# Mutating an antibody Fv against a Lactobacillus UPF0342 protein

The target is the Lactobacillus UPF0342 protein FC23_GL000024: MINIYDTANQLASDFQETDQFKKLAEAINQVKANETSLKLYQEMESFQKTIMAKTQAGQDLDENEKAKYQELNKKIGEDENVQAVIKAEQGLYVLLDDVQKTIAKPITDLYKEISIG

The starting Fv, with VH and VL each numbered sequentially, is: VH: EVQLLESGGGLVQPGGSLRLSCAASGFDFDLYLMSWVRQAPGKGLEWVSSISFDGDSTYYADSVKGRFTISRDNSKNTLYLQMNSLRAEDTAVYYCARFDLGYLGLGLPEDVWGQGTTVTVSS VL: QAVLTQPASLSASPGASASLTCTLRSGISDEVYYYYWYQQKPGSPPQYLLRYLSDFEKQQGSGVPSRFSGSKDASANAGILLISGLQSEDEADYYCMIVDDGHLVFGGGTKLTVL

Computed backbone of the complex, before any changes:
Amino acid sequence: MINIYDTANQLASDFQETDQFKKLAEAINQVKANETSLKLYQEMESFQKTIMAKTQAGQDLDENEKAKYQELNKKIGEDENVQAVIKAEQGLYVLLDDVQKTIAKPITDLYKEISIG
Amino acid sequence: EVQLLESGGGLVQPGGSLRLSCAASGFDFDLYLMSWVRQAPGKGLEWVSSISFDGDSTYYADSVKGRFTISRDNSKNTLYLQMNSLRAEDTAVYYCARFDLGYLGLGLPEDVWGQGTTVTVSS
Amino acid sequence: QAVLTQPASLSASPGASASLTCTLRSGISDEVYYYYWYQQKPGSPPQYLLRYLSDFEKQQGSGVPSRFSGSKDASANAGILLISGLQSEDEADYYCMIVDDGHLVFGGGTKLTVL
Repeated sequence: MINIYDTANQLASDFQETDQFKKLAEAINQVKANETSLKLYQEMESFQKTIMAKTQAGQDLDENEKAKYQELNKKIGEDENVQAVIKAEQGLYVLLDDVQKTIAKPITDLYKEISIG
Repeated sequence: EVQLLESGGGLVQPGGSLRLSCAASGFDFDLYLMSWVRQAPGKGLEWVSSISFDGDSTYYADSVKGRFTISRDNSKNTLYLQMNSLRAEDTAVYYCARFDLGYLGLGLPEDVWGQGTTVTVSS
Repeated sequence: QAVLTQPASLSASPGASASLTCTLRSGISDEVYYYYWYQQKPGSPPQYLLRYLSDFEKQQGSGVPSRFSGSKDASANAGILLISGLQSEDEADYYCMIVDDGHLVFGGGTKLTVL
């Protein structure tokens, strides 16, 4: 019997050995080691939830939220540690996308047999 | 209702100067990085300059550095480009553009471009 | 210095698909860059089509038909704009763009002809 979950667990283990994962881990360590960067990252994360909720509700930012947006963008632009986490996350999601496409390709190919084109 | 309206273009001799303006409306101008992008007749798009939402950071293409100065007045919702020491190769349509390039993003789906203002540098 | 290269022209038949490539110069990985795509018709400013980082992080422009889509070819270090079901109004110039440390880098543009 094929156990796909053993293969998935091995993939998760191998994933941690990739350059993308290591870059993210190092960037996170640099943020943790700097109290200013850690606080800034946490503020960024919290405010991104606010932006997401406002966007989904079709609402504009109020004046306090606009001021916070401006403050955070300026601080993030001056913090290389937080920027490194943002960039490493983007690289990680590209890797995940590549993996997902590889896994899905046999399914995509199977559907081509009945596809109009 | 989001609009960008460029003005200040015209005919100028080599070595001359022009000041372009871009009036913004329909959005919170002071949240966005703003840019100038130009297009010479029959040519592609060329980025010229950008300025951060608060004006503290400015960026220039090598072809214009030292000759052009980007600025903004957030109280008037206006972007400016001061062009000095103009050359024939600066002849182009100049577009004002808004990009959502902040680290936090506002969830806005679209870059916004103006209709452009024409600068002709000719003897 | 980041440089984007696009083929100067591409032709395709109505109803077919066109695959427009935008190659980032070697030595700079496109892993962390969005490819922004713009359509420009004669006498008009560019119009935003879409941006693409990955299938998890992409955005379609408002009113842009779903037959326009973005992808990346990691082996070629390139962004791709796919236009399926080509229509005569798709005949235009197409530009890609990335943002590199505050600098906007445009490709040279591809003229798409629908014949």

All structures and binding effects here are model predictions, so experiments might show something different.

Round 1. With the parent sequence (the best design so far) as the baseline, VH Asp56Asn plus VH Gly107Ala lowers predicted affinity. In the parent, VH Asp56 in CDR-H2 forms a salt bridge with target Lys74, and VH Gly107 in CDR-H3 grazes target Thr55. The variant cannot be placed reliably on the target, so its contacts offer no explanation. Both mutations are dropped.

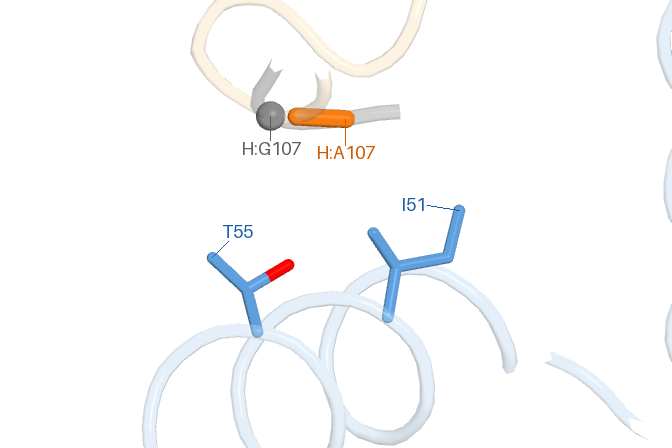
VH Gly107Ala is overlaid on the parent's pose near target Ile51 and Thr55, with the old residue gray, the new one orange and the target's residues blue. Here and below, any dashes link polar atoms that lie close in one sampled model; the text follows the consensus of the predictions, so the two can differ.

Round 2. Our model suggests that VH Leu104Ile enhances recognition of the target. This CDR-H3 position sits in a largely hydrophobic pocket lined by target Met44, Phe47, Tyr69, Leu72 and Ile76. Isoleucine keeps those contacts and stops packing against target Gln48 and Asn73, while a backbone hydrogen bond to target Tyr69 joins the existing one to Asn73. Branching closer to the backbone may seat the loop better. This variant becomes the parent sequence.

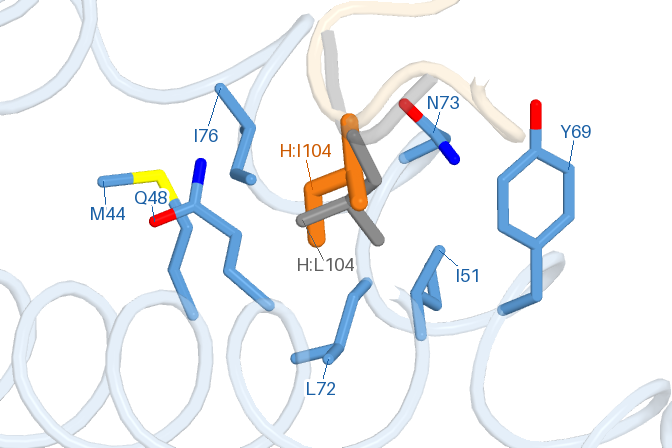
VH Leu104Ile is shown among target Met44, Gln48, Tyr69, Leu72, Asn73 and Ile76.

Round 3. Consider VH Phe53Leu, which tends to worsen predicted binding. The CDR-H2 phenylalanine lies against target Gln70 and Lys74, whereas leucine meets Tyr69 and Gln70. Long polar side chains have nonpolar stems, and a broad, flat ring may cover these better than leucine can. Phenylalanine stays.

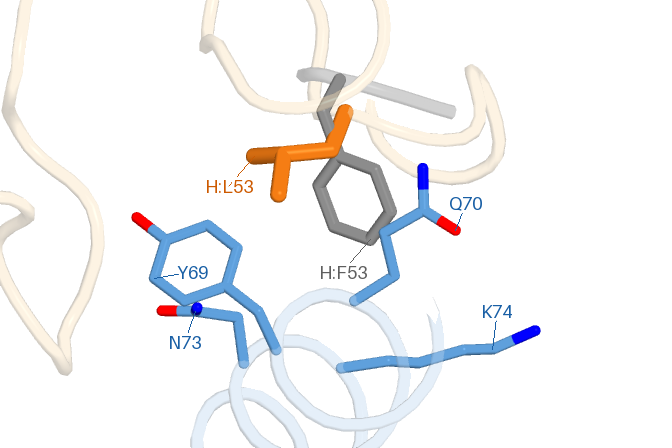
VH Phe53Leu is shown with target Tyr69, Gln70, Asn73 and Lys74.

Round 4. Incorporating VH Phe53Leu with VL Phe56Tyr is expected to reduce affinity. VH Leu53 now rests against target Tyr69 and Asn73 instead of Gln70 and Lys74. In CDR-L2, VL Tyr56 preserves the packing against target Leu96 and Asp97 and adds a hydrogen bond to Gln100. Since the leucine is unfavorable alone, it is the likelier cause, and the tyrosine's own effect is unknown. Neither is kept.

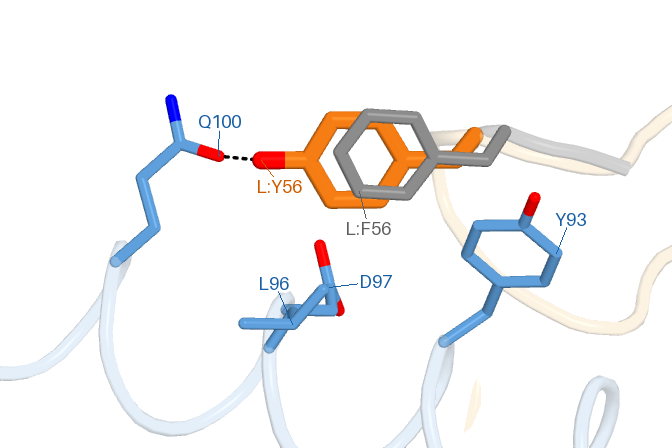
VL Phe56Tyr is shown with target Tyr93, Leu96, Asp97 and Gln100.

Round 5. Relative to the parent sequence, VH Leu108Gly plus VH Pro109Lys raises predicted affinity. Neither CDR-H3 position holds a lasting contact with the target before or after, so contacts do not explain the gain. Adding glycine and removing proline both free the backbone, which might help the loop settle. The two mutations are carried forward together.

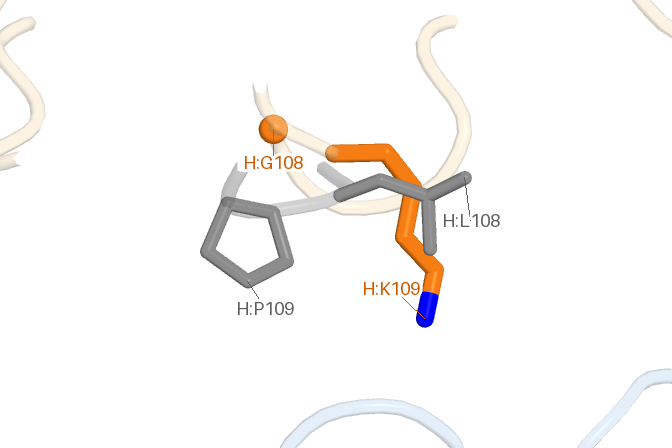
VH Leu108Gly and VH Pro109Lys are shown with no target residue close enough to draw.

Round 6. Our model suggests that VL Tyr35Ile improves recognition of the target. At this CDR-L1 position, neither the aromatic ring nor the smaller, branched isoleucine engages the target consistently. The benefit may be indirect, perhaps through packing within the Fv. The mutation joins the parent sequence.

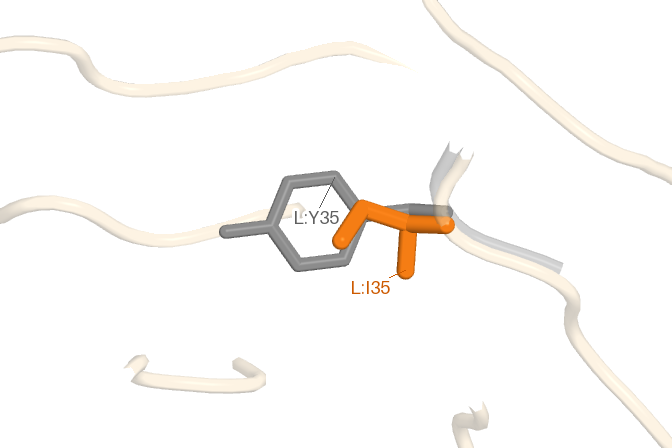
VL Tyr35Ile is shown with no target residue within drawing range.

Round 7. Consider VL Asp101Asn, which tends to leave predicted binding alone. This CDR-L3 mutation removes a negative charge while roughly preserving shape. Neither residue makes a stable target contact, which fits the lack of effect. The parent sequence is unchanged.

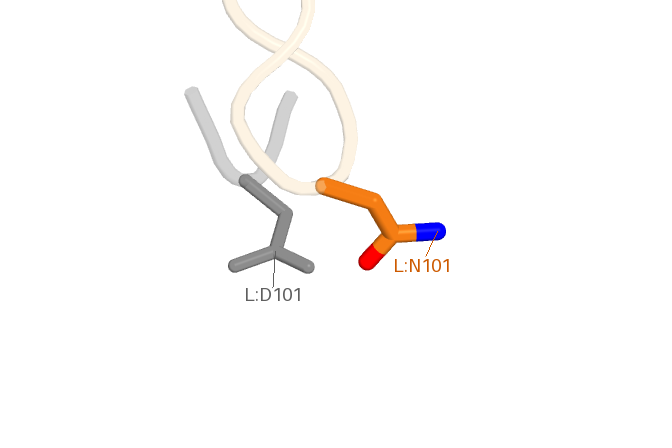
VL Asp101Asn is shown without target residues, as none lies close enough.

Round 8. Incorporating VH Phe53His is predicted to reduce affinity sharply. Both rings lie against target Gln70, so the contact partner alone does not explain the drop. Histidine is smaller and more polar, and leucine, tried earlier, is hydrophobic but has no ring. Together they suggest that this position needs both a broad face and nonpolar character. Phenylalanine is retained.

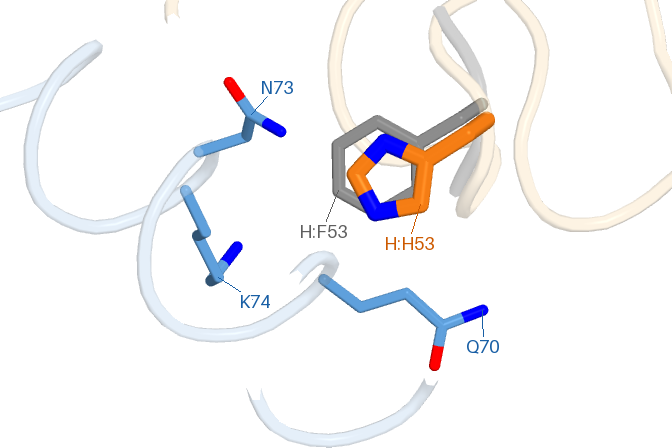
VH Phe53His is shown beside target Gln70, Asn73 and Lys74.

Round 9. Against the parent sequence, VH Asp54Gly plus VH Leu106Ile greatly lowers predicted affinity. The glycine removes a CDR-H2 salt bridge to target Lys74, and neighboring VH Phe53 picks up target Asn73. In CDR-H3, VH Ile106 packs against target Tyr69 as leucine does. The cost could come from the lost aspartate, a looser CDR-H2 or the altered branching in CDR-H3, and this pair cannot separate them. Both are discarded.

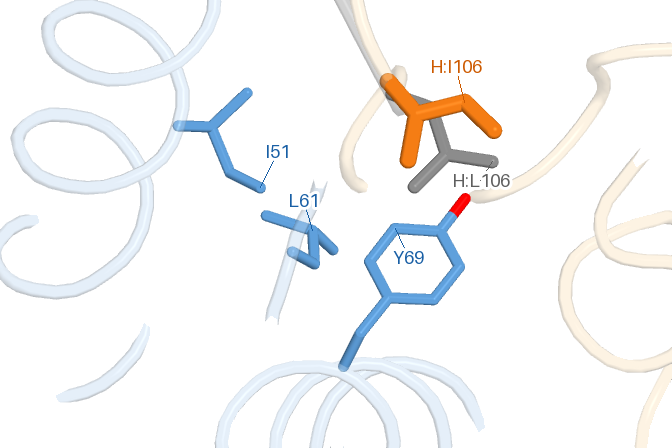
VH Leu106Ile is shown with target Ile51, Leu61 and Tyr69.

Round 10. Our model suggests that VH Asp56Gly has little effect on recognition of the target. Target Lys74 loses its salt bridges to both VH Asp56 and VH Asp54, while VH Phe53 gains packing against target Asn73. Either that packing compensates or the bridges are worth little, as is common where water competes for charges. A lost bridge alone is therefore a doubtful explanation for round 9. The parent sequence stands.

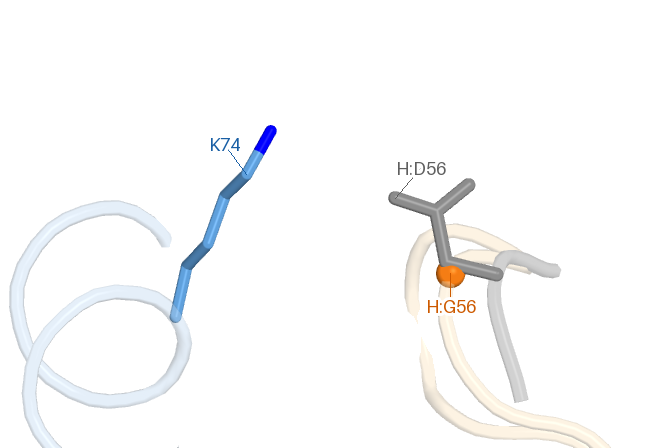
VH Asp56Gly is shown next to target Lys74.

Round 11. Consider VH Tyr103His with VH Lys109Asp, a pair that tends to worsen predicted binding severely. In CDR-H3, VH Tyr103 spans target Ile76, Gly77, Gln83 and Ile86. Histidine keeps the backbone hydrogen bond to target Asn73 but no longer reaches Ile86, and VH Ile104 loses target Phe47. Poorer hydrophobic packing is a plausible cause, although the charge reversal at VH 109 could also matter despite making no lasting target contact. Neither mutation is kept.

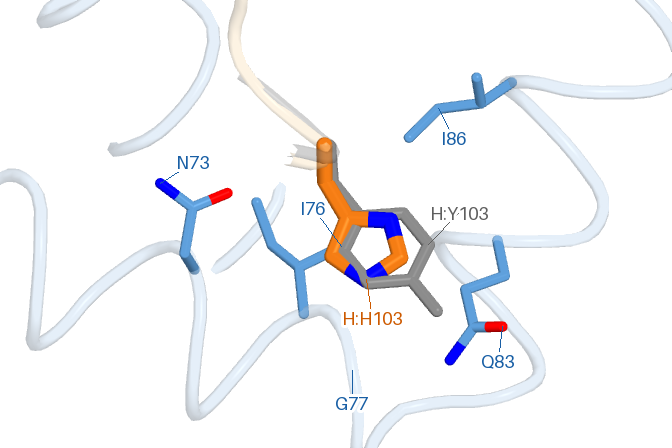
VH Tyr103His is shown with target Asn73, Ile76, Gly77, Gln83 and Ile86.

Round 12. Incorporating VH Gly105Lys and VL Phe56Ser is expected to leave affinity about the same. The small serine gives up the ring's packing against target Tyr93, Leu96 and Asp97, only brushing Tyr93 and Asp97, while VL Glu57 now leans on target Tyr93. In CDR-H3, where glycine skims target Ile51 and Tyr69, VH Lys105 makes a backbone hydrogen bond to target Gln48, and VH Leu106 gains one to target Thr55. Gains and losses may cancel. The parent sequence is retained.

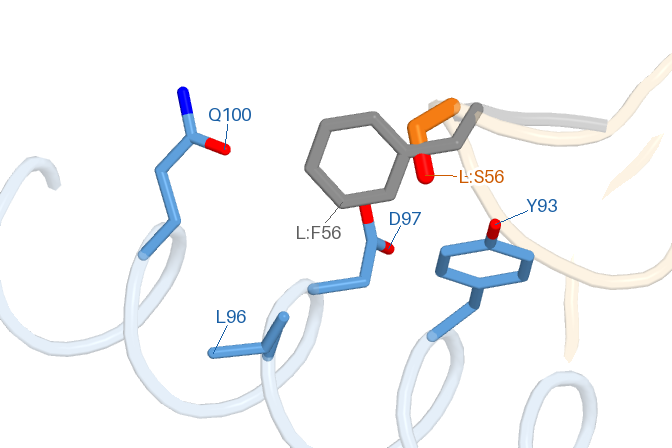
VL Phe56Ser is shown with target Tyr93, Leu96, Asp97 and Gln100.

Round 13. Compared with the parent sequence, VH Gly107Ser keeps predicted affinity near baseline. Glycine makes only glancing contact with target Ile51 and Thr55, whereas serine packs against Thr55. There seems to be room for a small polar side chain but little reward for it, and glycine stays.

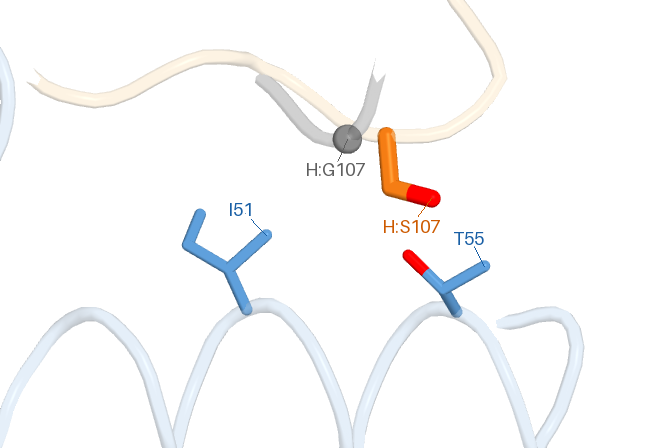
VH Gly107Ser is shown near target Ile51 and Thr55.

Round 14. Our model suggests that VH Tyr32Phe with VL Tyr34Pro enhances recognition of the target. VH 32, in CDR-H1, has no persistent target contact with or without its hydroxyl, and in CDR-L1 the proline gives up tyrosine's faint touch on target Gln90. Elsewhere, salt bridges form from VL Asp30 to target Lys23 and from VL framework Lys72 to target Asp97. VL Glu57 gains a hydrogen bond to target Gln90, and VL Asp55 stops packing against the like-charged target Asp97. Proline may reshape CDR-L1 and shift how VL sits, but neither mutation is tested alone. Both enter the parent sequence.

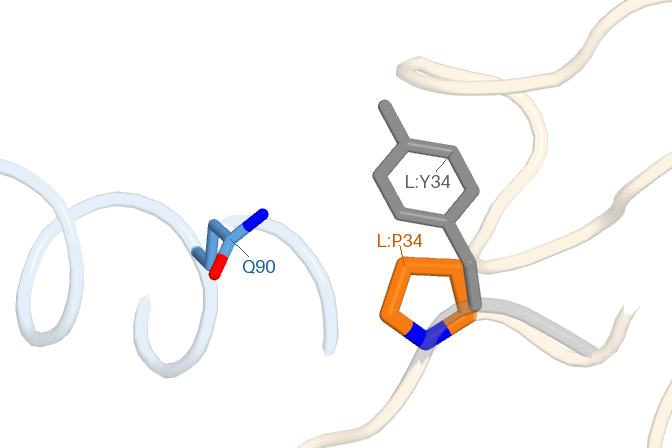
VL Tyr34Pro is shown near target Gln90.

Round 15. Consider VH Ile104Leu with VL Phe56Leu, which together tend to weaken predicted binding. The restored VH Leu104 regains packing against target Gln48 and Asn73 but loses Phe47. It keeps both backbone hydrogen bonds, so isoleucine's advantage in round 2 may owe more to shape than to the added bond. VL Leu56 holds target Asp97 but loses Tyr93 and Leu96, and VL Glu57 loses its bond to target Gln90. Either mutation could contribute through reduced hydrophobic contact, and neither is kept.

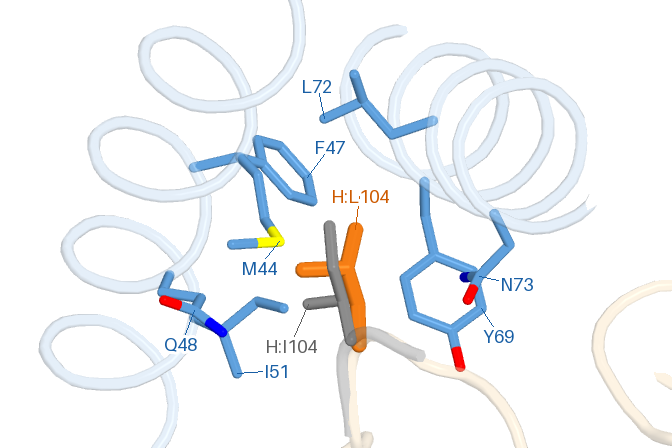
VH Ile104Leu is shown among target Met44, Phe47, Gln48, Tyr69, Leu72 and Asn73.

The best design overall comes from round 14. It carries VH Tyr32Phe, Leu104Ile, Leu108Gly and Pro109Lys, with VL Tyr34Pro and Tyr35Ile. It is predicted to bind far better than the starting Fv, and its interface is modelled with confidence.

Its sequence is: VH: EVQLLESGGGLVQPGGSLRLSCAASGFDFDLFLMSWVRQAPGKGLEWVSSISFDGDSTYYADSVKGRFTISRDNSKNTLYLQMNSLRAEDTAVYYCARFDLGYIGLGGKEDVWGQGTTVTVSS VL: QAVLTQPASLSASPGASASLTCTLRSGISDEVYPIYWYQQKPGSPPQYLLRYLSDFEKQQGSGVPSRFSGSKDASANAGILLISGLQSEDEADYYCMIVDDGHLVFGGGTKLTVL

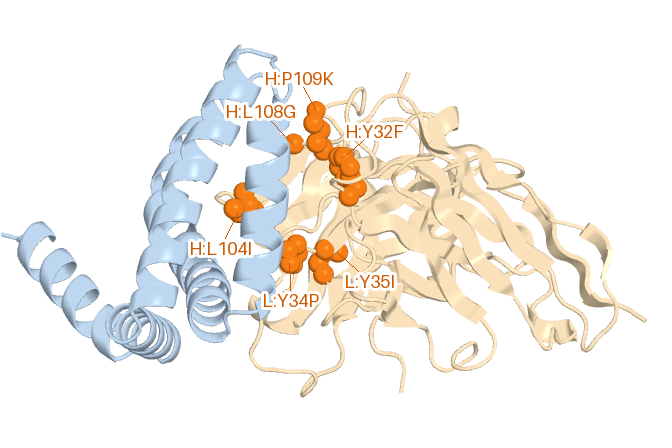
The final complex is shown with the target pale blue, the binder pale orange and the side chains that differ from the start as orange spheres.

The predictions favor a hydrophobic CDR-H3 anchor. VH 104 does better with isoleucine than leucine in the pocket around target Met44, Phe47 and Leu72. Beside it, the favored design has a tyrosine at VH 103 reaching target Ile86 and a leucine at VH 106 against target Tyr69. In CDR-H2, VH 53 prefers a large nonpolar ring over target Gln70. VH Asp28 and Leu31 also contact target Lys66, though neither is varied.

On the VL side, Val32, Leu53 and Phe56 provide nonpolar cover for the target's Tyr93, Val94 and Leu96 patch. Around them, acidic VL residues pair with target Lys23, Lys87 and Lys101, and VL Lys72 pairs with target Asp97 and Asp98. The predictions also reward changes that may support the loops indirectly, since five of the six retained mutations make no stable target contact themselves.

An added contact at VH 107 or a lost salt bridge at VH 56 makes little predicted difference. What the predictions argue against is leucine or histidine at VH 53 and, on evidence from paired mutations only, shrinking VH Tyr103 while making VH 109 acidic, or combining glycine at VH 54 with isoleucine at VH 106.